# Substitutions in a minibinder against a DUF6950 protein

The target was a DUF6950 domain-containing protein from Burkholderiales. Its binding site combined a largely hydrophobic helical surface with loops bearing aromatic, aliphatic and charged side chains.

Target sequence: MTELDDFVNARRAIPFEYFQHDCAHVAADWVKARTGHDALAPLRGEGAPLDGGSLLRALRFVRQAGGGADARASFIAAGEFLLGPARPGLTARRGDVVLARSGAKVGRVSGYSFGICTGAHVVAPGTDRLEFLPITSAEAAWSL

Starting binder sequence: QHFHLFPGFFFLSDGGDVNDVEEDYKAGLEAFDLAEKQPGFEMTPALQKIKDQIKKEYEEARQ

A model of the two together, with the target as the first chain:
């Protein structure tokens, strides 16, 4: 779909910034472009998880969505709260929102990123530009 | 090769307590320390901004 190509091309060189250009906001912008709905709307507003650009509140939301589960399960649960039931990542199709493993574990941190399936890849914001991960990195998928 | 140290706001530690966000900040900062020691790692302005925000919120969370 050419809409996705245009979306990606417009964002290719935008540097990462929490709460403005991060994997959740890029994915939500795509959901908005496709459906007209703001997937992050339940998290906005005074005192809500995204209010004031607080990493603390955002991390608490993800952990609370997971109910004490590990990081992978917690991110999937957060995605299911916002987007509905997940499909297996290997069933992702072009245009789906995806949760992907974004890199090897670094110390105690397992890297995950929301992104968008382009077909053979998942596009997600890296530090300085959009990055393309192999679709085999997909852990969960959401149809829009 | 490493593309994404902390994409999005995903620096959750594995196996953390649901209420132990301080450990998530510690794990994130430890991951930066490890990554900065790797051959080929580049501390870009975008990564420095991420690290600085994590440090700031970690200090605030400890108050």
């Amino acid at each position: 779909m050419t809409e996705l190509d245009d979306f990606v091309n417009a964002r290719r060189a935008i540097p990462f910034e929490y709460f403005q250009h991060d994997c959740a906001h890029v994915a939500a912008d795509w959901v908005k472009a496709r459906t007209g709905h703001d997937a992050l709307a339940p998290l906005r507003g005074e005192g809500a998880p995204l209010d004031g650009g607080s990493l603390l509140r955002a991390l608490r939301f993800v952990r609370q969505a997971g109910g004490g589960a590990d990081a992978r399960a917690s991110f999937i649960a957060a995605g299911e709260f916002l987007l509905g039931p997940a499909r297996p990542g290997l069933t992702a199709r072009r245009g789906d929102v995806v949760l992907a493993r974004s890199g090897a574990k670094v110390g105690r941190v397992s890297g995950y990123s929301f992104g968008i399936c382009t077909g053979a890849h998942v596009v997600a914001p890296g530090t300085d530009r959009l990055e393309f991960l192999p679709i085999t990195s997909a852990e969960a998928a959401w149809s829009l | 090769q490493h593309f994404h140290l902390f994409p999005g706001f995903f620096f959750l530690s594995d196996g953390g307590d649901v209420n132990d966000v301080e450990e998530d900040y510690k794990a994130g900062l430890e991951a930066f320390d490890l990554a900065e020691k790797q051959p080929g790692f580049e501390m870009t302005p975008a990564l420095q901004k991420i690290k600085d925000q994590i440090k700031k919120e970690y200090e605030e969370a400890r108050q």

The 63-residue binder consisted of a long N-terminal loop and two helices. The loop and first helix lay against target Leu55 to Arg63 and Lys105 to Ser110, while the second helix reached target Phe16, Tyr18, Leu55 and Thr127. All structures and binding changes described here were computational predictions rather than experimental observations. Each candidate was made from, and compared with, the best design so far.

## 1. P7D + V18H

Both substitutions fell in the binder's loop, where Pro7 grazed target Phe16, Pro125 and nearby residues, and Val18 rested against target Arg63 and Gln64. Predicted affinity was essentially unchanged, and the starting design was retained. Asp7 remained peripheral, while His18 hydrogen-bonded to target Arg63 and met Gly68 to Asp70. These added contacts brought no evident net benefit.

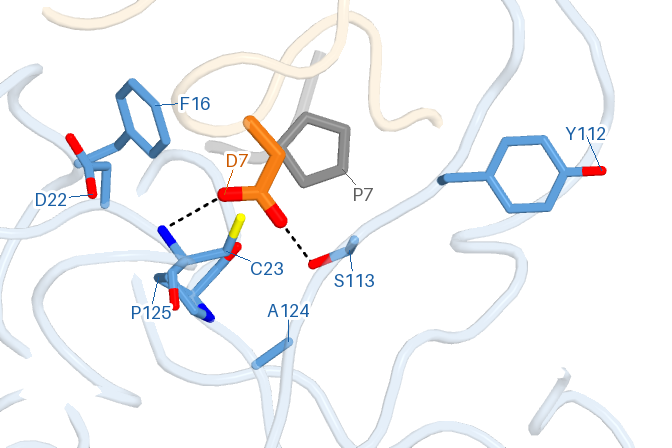
P7D beside target Phe16, Ser113 and Pro125, with the old side chain gray, the new one orange and target residues blue. Dashes in these pictures mark polar contacts in a single prediction; some don't hold up in repeat predictions, and the text doesn't count them.

## 2. P7M + F9I

Binder Pro7 was next replaced together with Phe9, which lightly touched target Tyr18, Cys23 and Leu59. The candidate came out about level in the prediction and was set aside. Met7 only brushed target Phe16 and Tyr18, and Ile9 settled against target Asp22 and Cys23. In this arrangement, the loop seemed to tolerate other hydrophobic residues.

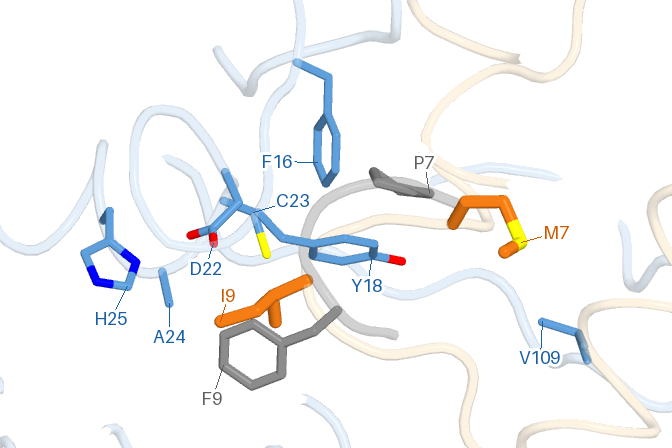
P7M + F9I near target Phe16, Tyr18, Asp22 and Cys23.

## 3. V18G + Q53R

This candidate removed the binder's Val18 side chain from target Arg63 and Gln64, and replaced Gln53, a second-helix residue lying against target Leu55. Predicted affinity was higher, and both substitutions were carried forward. Gly18 made a backbone hydrogen bond to target Arg63. Arg53 kept the contact with target Leu55, added Tyr18 and Phe19, and hydrogen-bonded to the backbone of Gly53. Arginine's reach and flat guanidinium group plausibly suited this aromatic patch, although neither substitution was tested alone.

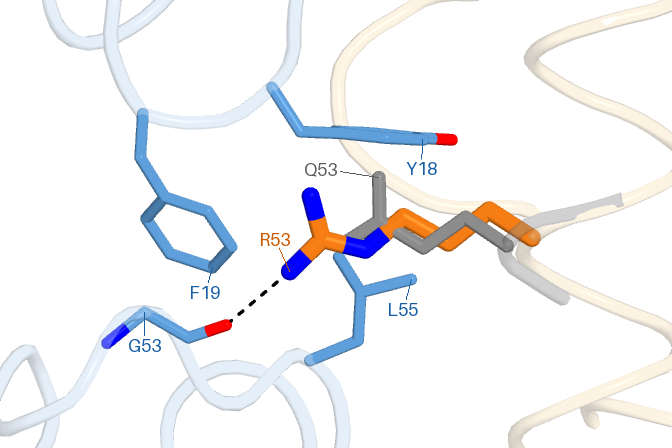
Q53R among target Tyr18, Phe19, Gly53 and Leu55.

## 4. G8M + F11P

In the binder's loop, Gly8 skirted target Phe16, Tyr18, Cys23 and Tyr112, and Phe11 now lay against target Val109. By the model, the candidate was more likely to bind, and it became the best design so far. The binder shifted, placing Pro11 on target Leu59 and Phe9 on target Thr127, while Met8 only grazed target Tyr18. Proline may have restrained the loop in a useful shape, but replacing a flexible glycine could also have contributed.

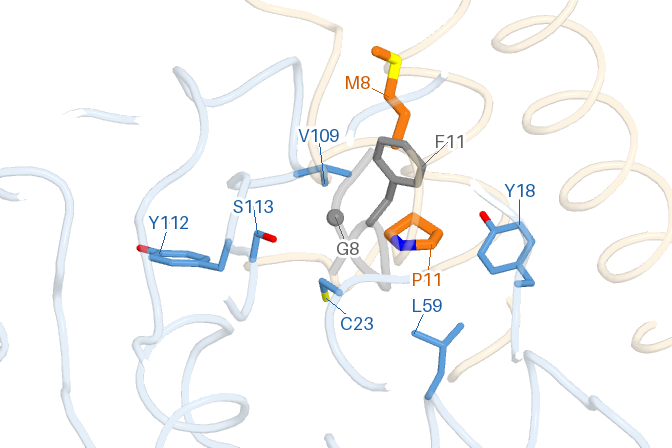
G8M + F11P with target Tyr18, Leu59 and Val109.

## 5. F10L + E30L

Binder Phe10 contacted target Tyr18 and Leu55 from the loop, and Glu30 formed a salt bridge with target Arg108 from the first helix. With leucine at both positions, the candidate came out behind in the prediction and was discarded. Leu10 found target Ala58, Leu59, Val62 and Phe75, but Leu30 had no stable partner. The lost salt bridge was a plausible cost, though it could not be separated from the loss of the aromatic ring.

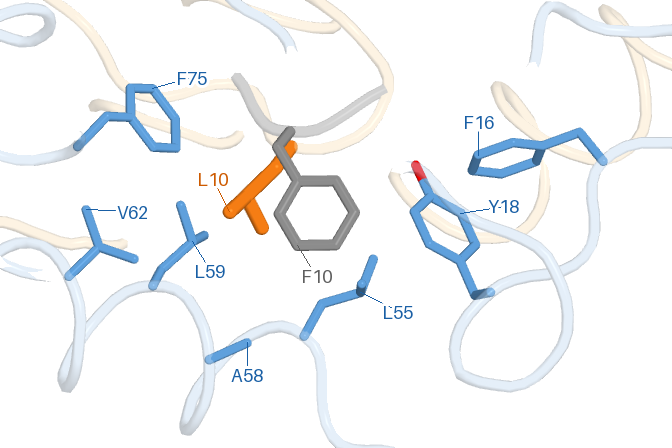
F10L near target Tyr18, Leu55, Leu59, Val62 and Phe75.

## 6. P11D

Aspartate replaced binder Pro11, the loop residue resting on target Leu59. Predicted affinity was far lower, so proline stayed. Asp11 scarcely reached target Ala71 and Ser110, and the binder moved: its Phe9 left target Phe16, Tyr18 and Thr127 for Phe75. A charge beside a hydrophobic surface, together with the loss of proline's rigidity, probably disturbed the loop.

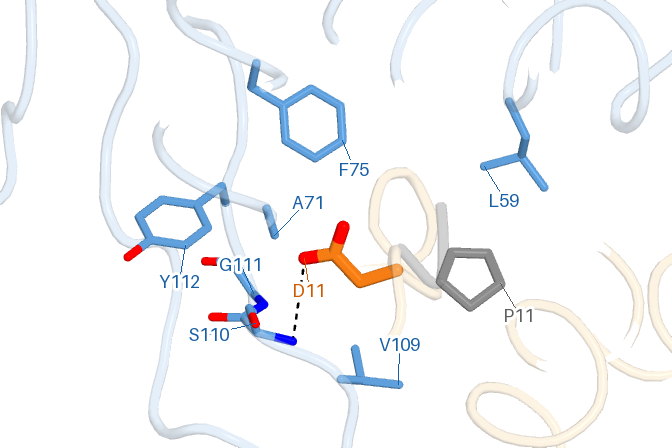
P11D with target Leu59, Ala71, Val109 and Ser110.

## 7. E57K

Glu57, in the binder's second helix, lay against target Leu55 and hydrogen-bonded to the backbone of Leu55 and Leu56. Reversing its charge made the candidate much less likely to bind, by the model, and the substitution was rejected. No reliable bound structure emerged. Glutamate probably capped the exposed backbone amides at the start of the target helix, a role that lysine's side chain could not fill.

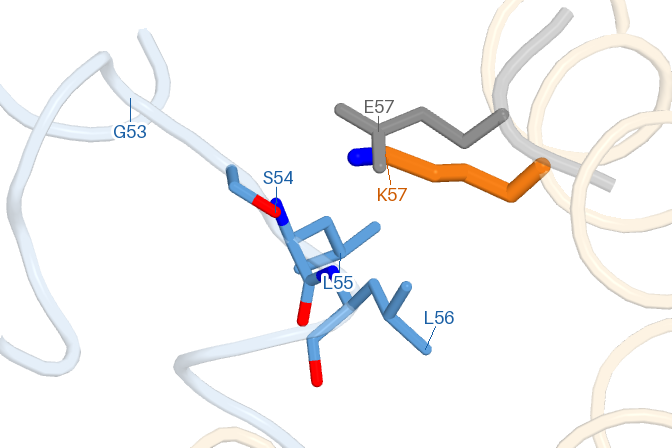
E57K laid onto the earlier design's pose, beside target Ser54, Leu55 and Leu56.

## 8. V21Y + I50V

Val21 in the binder's first helix sat against target Leu56, Leu59 and Arg60, and Ile50 in the second against target Phe16 and Tyr18. The pair gave lower predicted affinity and was not kept. Tyr21 retained only target Leu56, whereas Val50 preserved both aromatic partners. Tyrosine may have been too bulky to sit closely, or the shorter valine may have filled its space less well.

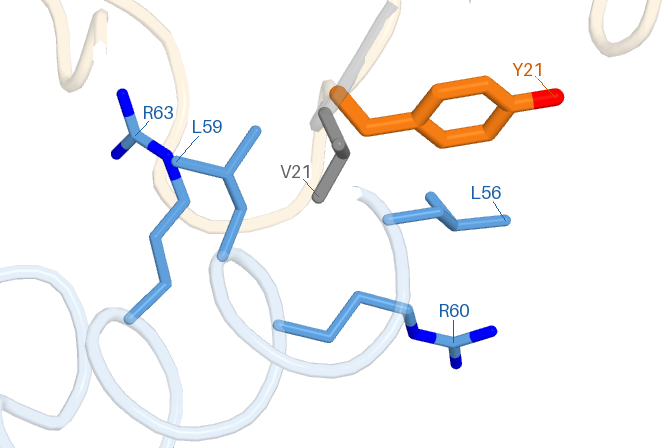
V21Y against target Leu56, Leu59, Arg60 and Arg63.

## 9. I50W + I54E

Both substitutions lay in the binder's second helix, where Ile50 met target Phe16 and Tyr18, and Ile54 lightly touched target Tyr18 and Leu55. The candidate fell far behind in the prediction and was dropped. It could not be placed on the target with confidence. Tryptophan might have crowded the aromatic patch, and glutamate might have been poorly accommodated at its hydrophobic edge.

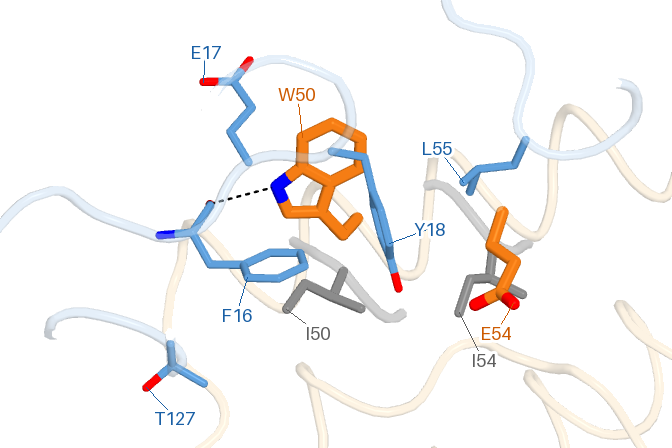
I50W + I54E near target Phe16, Tyr18 and Leu55.

## 10. F9Q + I54V

Binder Phe9 now rested on target Phe16, Gly126 and Thr127, with a backbone hydrogen bond to Tyr18; binder Ile54 remained marginal. The model rated the candidate less likely to bind, and neither substitution was adopted. Gln9 kept target Phe16 and the backbone bond but lost Gly126 and Thr127, while Val54 only brushed target Tyr18. Position 9 had tolerated isoleucine earlier, so polarity or its closer involvement after the shift may have mattered, as may the smaller residue at 54.

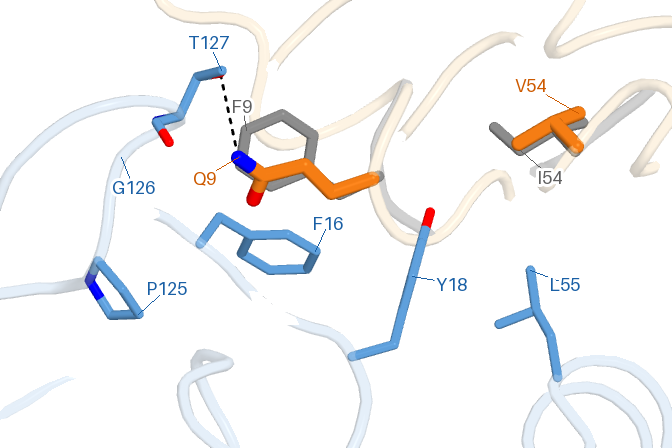
F9Q + I54V with target Phe16, Tyr18, Leu55 and Thr127.

## 11. F6M + E57M

Methionine replaced both binder Phe6, a loop residue then without a stable contact, and Glu57, which bonded to the backbone of target Leu55 and Leu56. Predicted affinity was lower, leaving the best design so far in place. Met6 gained target Ser102, Ala124, Gly126 and Glu131. Met57 still touched target Leu55 but lacked the hydrogen bonds, whose loss probably outweighed the added packing.

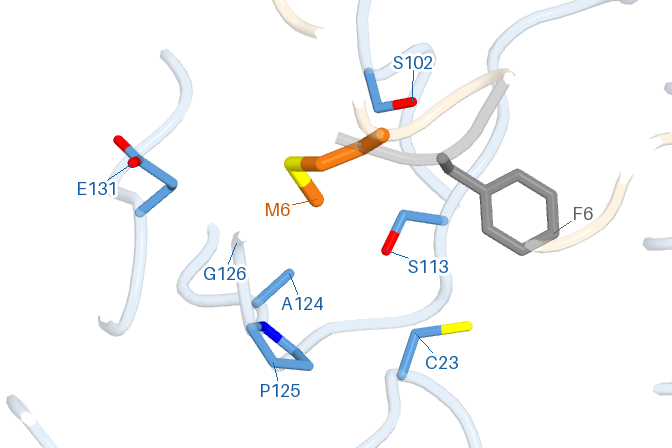
F6M near target Ser102, Ala124, Gly126 and Glu131.

## 12. A27Y + A31L

On the binder's first helix, Ala27 lay against target Arg108 and Ala31 against target Val106. Enlarging both put the candidate far behind in the prediction, and the alanines were retained. The model found no dependable binding arrangement. The helix probably approached this target loop too closely to admit one or both larger side chains.

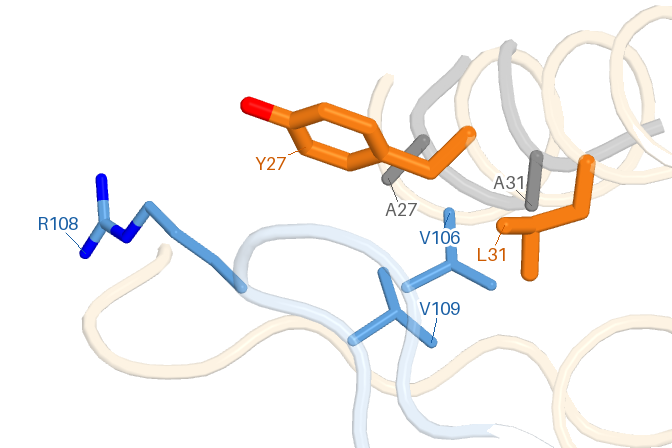
A27Y + A31L facing target Val106, Arg108 and Val109.

## 13. F9G + E57N

This candidate removed the binder's Phe9 ring from target Phe16, Gly126 and Thr127, and altered Glu57, the partner of target Leu55 and Leu56. It was far less likely to bind, by the model, and was abandoned. Without a trustworthy structure, the cause remained uncertain. Glycine may have loosened the loop and left a gap, while the shorter, neutral asparagine may have capped the target helix poorly.

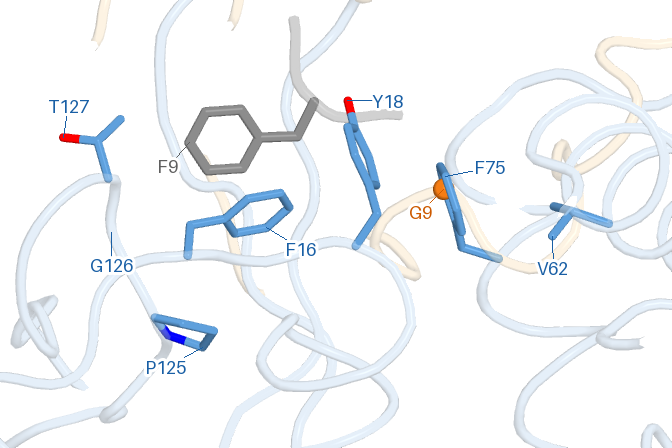
F9G laid onto the earlier design's pose, near target Phe16, Tyr18, Gly126 and Thr127.

## 14. F6L + A35L

Binder Phe6 had no consistent partner, and Ala35 in the first helix only just reached target Val106. Leucine at both positions left predicted affinity about the same, and the pair was not carried forward. Leu6 remained unengaged, while Leu35 lay against target Val106. There appeared to be room at position 35, but no clear reward for filling it.

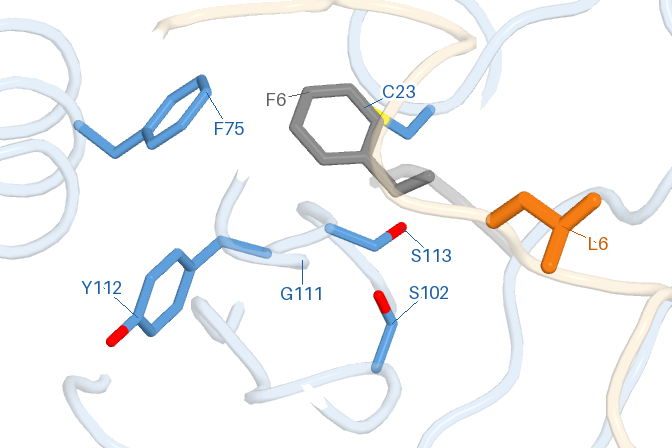
F6L with target Cys23, Phe75, Ser102 and Tyr112.

## 15. H2N

His2, near the binder's N terminus, made no lasting contact with the target. With asparagine there, the candidate came out ahead in the prediction and became the best design so far. Asn2 only grazed target Glu131. Binder His4 gained a backbone-to-backbone hydrogen bond with target Thr127, and Gly18 lost its bond to target Arg63. The Thr127 bond had also appeared in candidate 14 without net benefit, so the contacts did not fully explain the result.

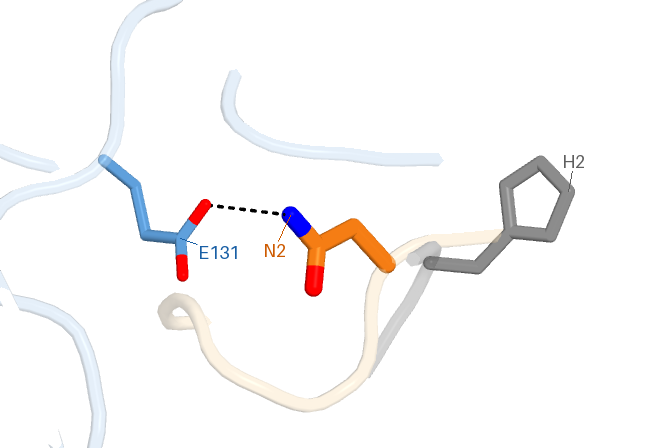
H2N beside target Glu131.

## 16. H4N + Y25L

Binder His4 packed against target Thr127 and hydrogen-bonded to it. Tyr25, in the first helix, covered target Leu55, Leu56 and Leu59 and bonded to the Leu56 backbone. Predicted affinity was higher with the two substitutions, and both were kept. Asn4 preserved the hydrogen bonds to target Thr127, and Leu25 met the same target leucines without tyrosine's bond. Binder Pro11 also gained target Val109, and Leu12 gained target Leu59. Smaller side chains may have let the interface settle more closely, though their separate contributions were unknown.

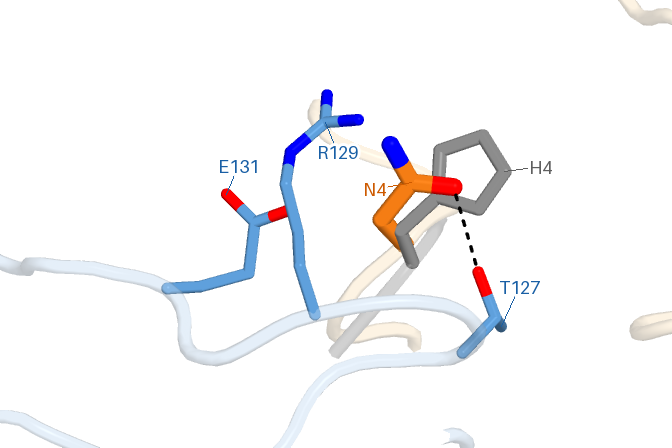
H4N near target Thr127, Arg129 and Glu131.

## The final design and the target's preferences

Candidate 16 was the best design overall. It carried H2N + H4N + G8M + F11P + V18G + Y25L + Q53R, had a confidently modelled interface, and came out far ahead of the starting design in the prediction.

Final binder sequence: QNFNLFPMFFPLSDGGDGNDVEEDLKAGLEAFDLAEKQPGFEMTPALQKIKDRIKKEYEEARQ

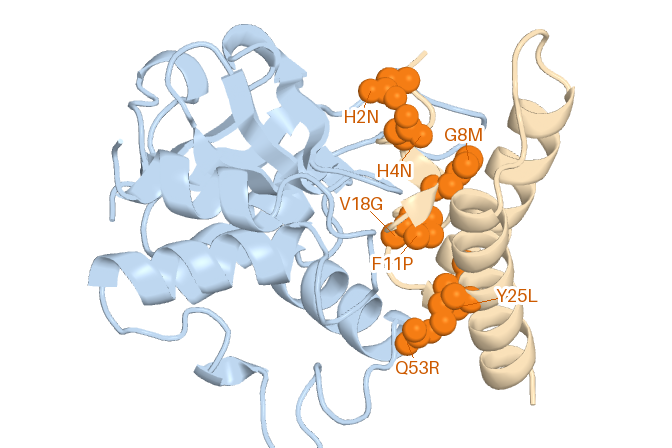
The final complex, with the target pale blue, the binder pale orange and side chains that differ from the start as orange spheres.

The predictions favored hydrophobic cover for the target's helical surface around Leu55, Leu56, Leu59 and Phe75, supplied by binder Phe10, Leu12, Val21 and Leu25. The target's aromatic patch of Phe16, Tyr18 and Phe19 was met by binder Phe9, Ile50 and the long side chain of Arg53. Single substitutions gave the clearest support to glutamate at binder position 57, bonding to the target backbone, to proline at 11, and to asparagine at 2.

Polar contacts completed the favored interface. Binder Asn2 and Asn4 hydrogen-bonded to target Glu131 and Thr127, respectively. Binder Asp14 paired with target Lys105, Asp24 with target Arg63, Glu23 and Glu30 with target Arg108, and Lys49 with target Glu17, although none of these salt bridges was tested in isolation.

The predictions strongly disfavored lysine at binder position 57 and aspartate at 11. With less certainty, because the substitutions came in pairs, they also argued against bulky residues at 21, 27 and 31, resizing Ile50, a charge at 54, a polar or absent side chain at 9, and leucine in place of Phe10 and Glu30.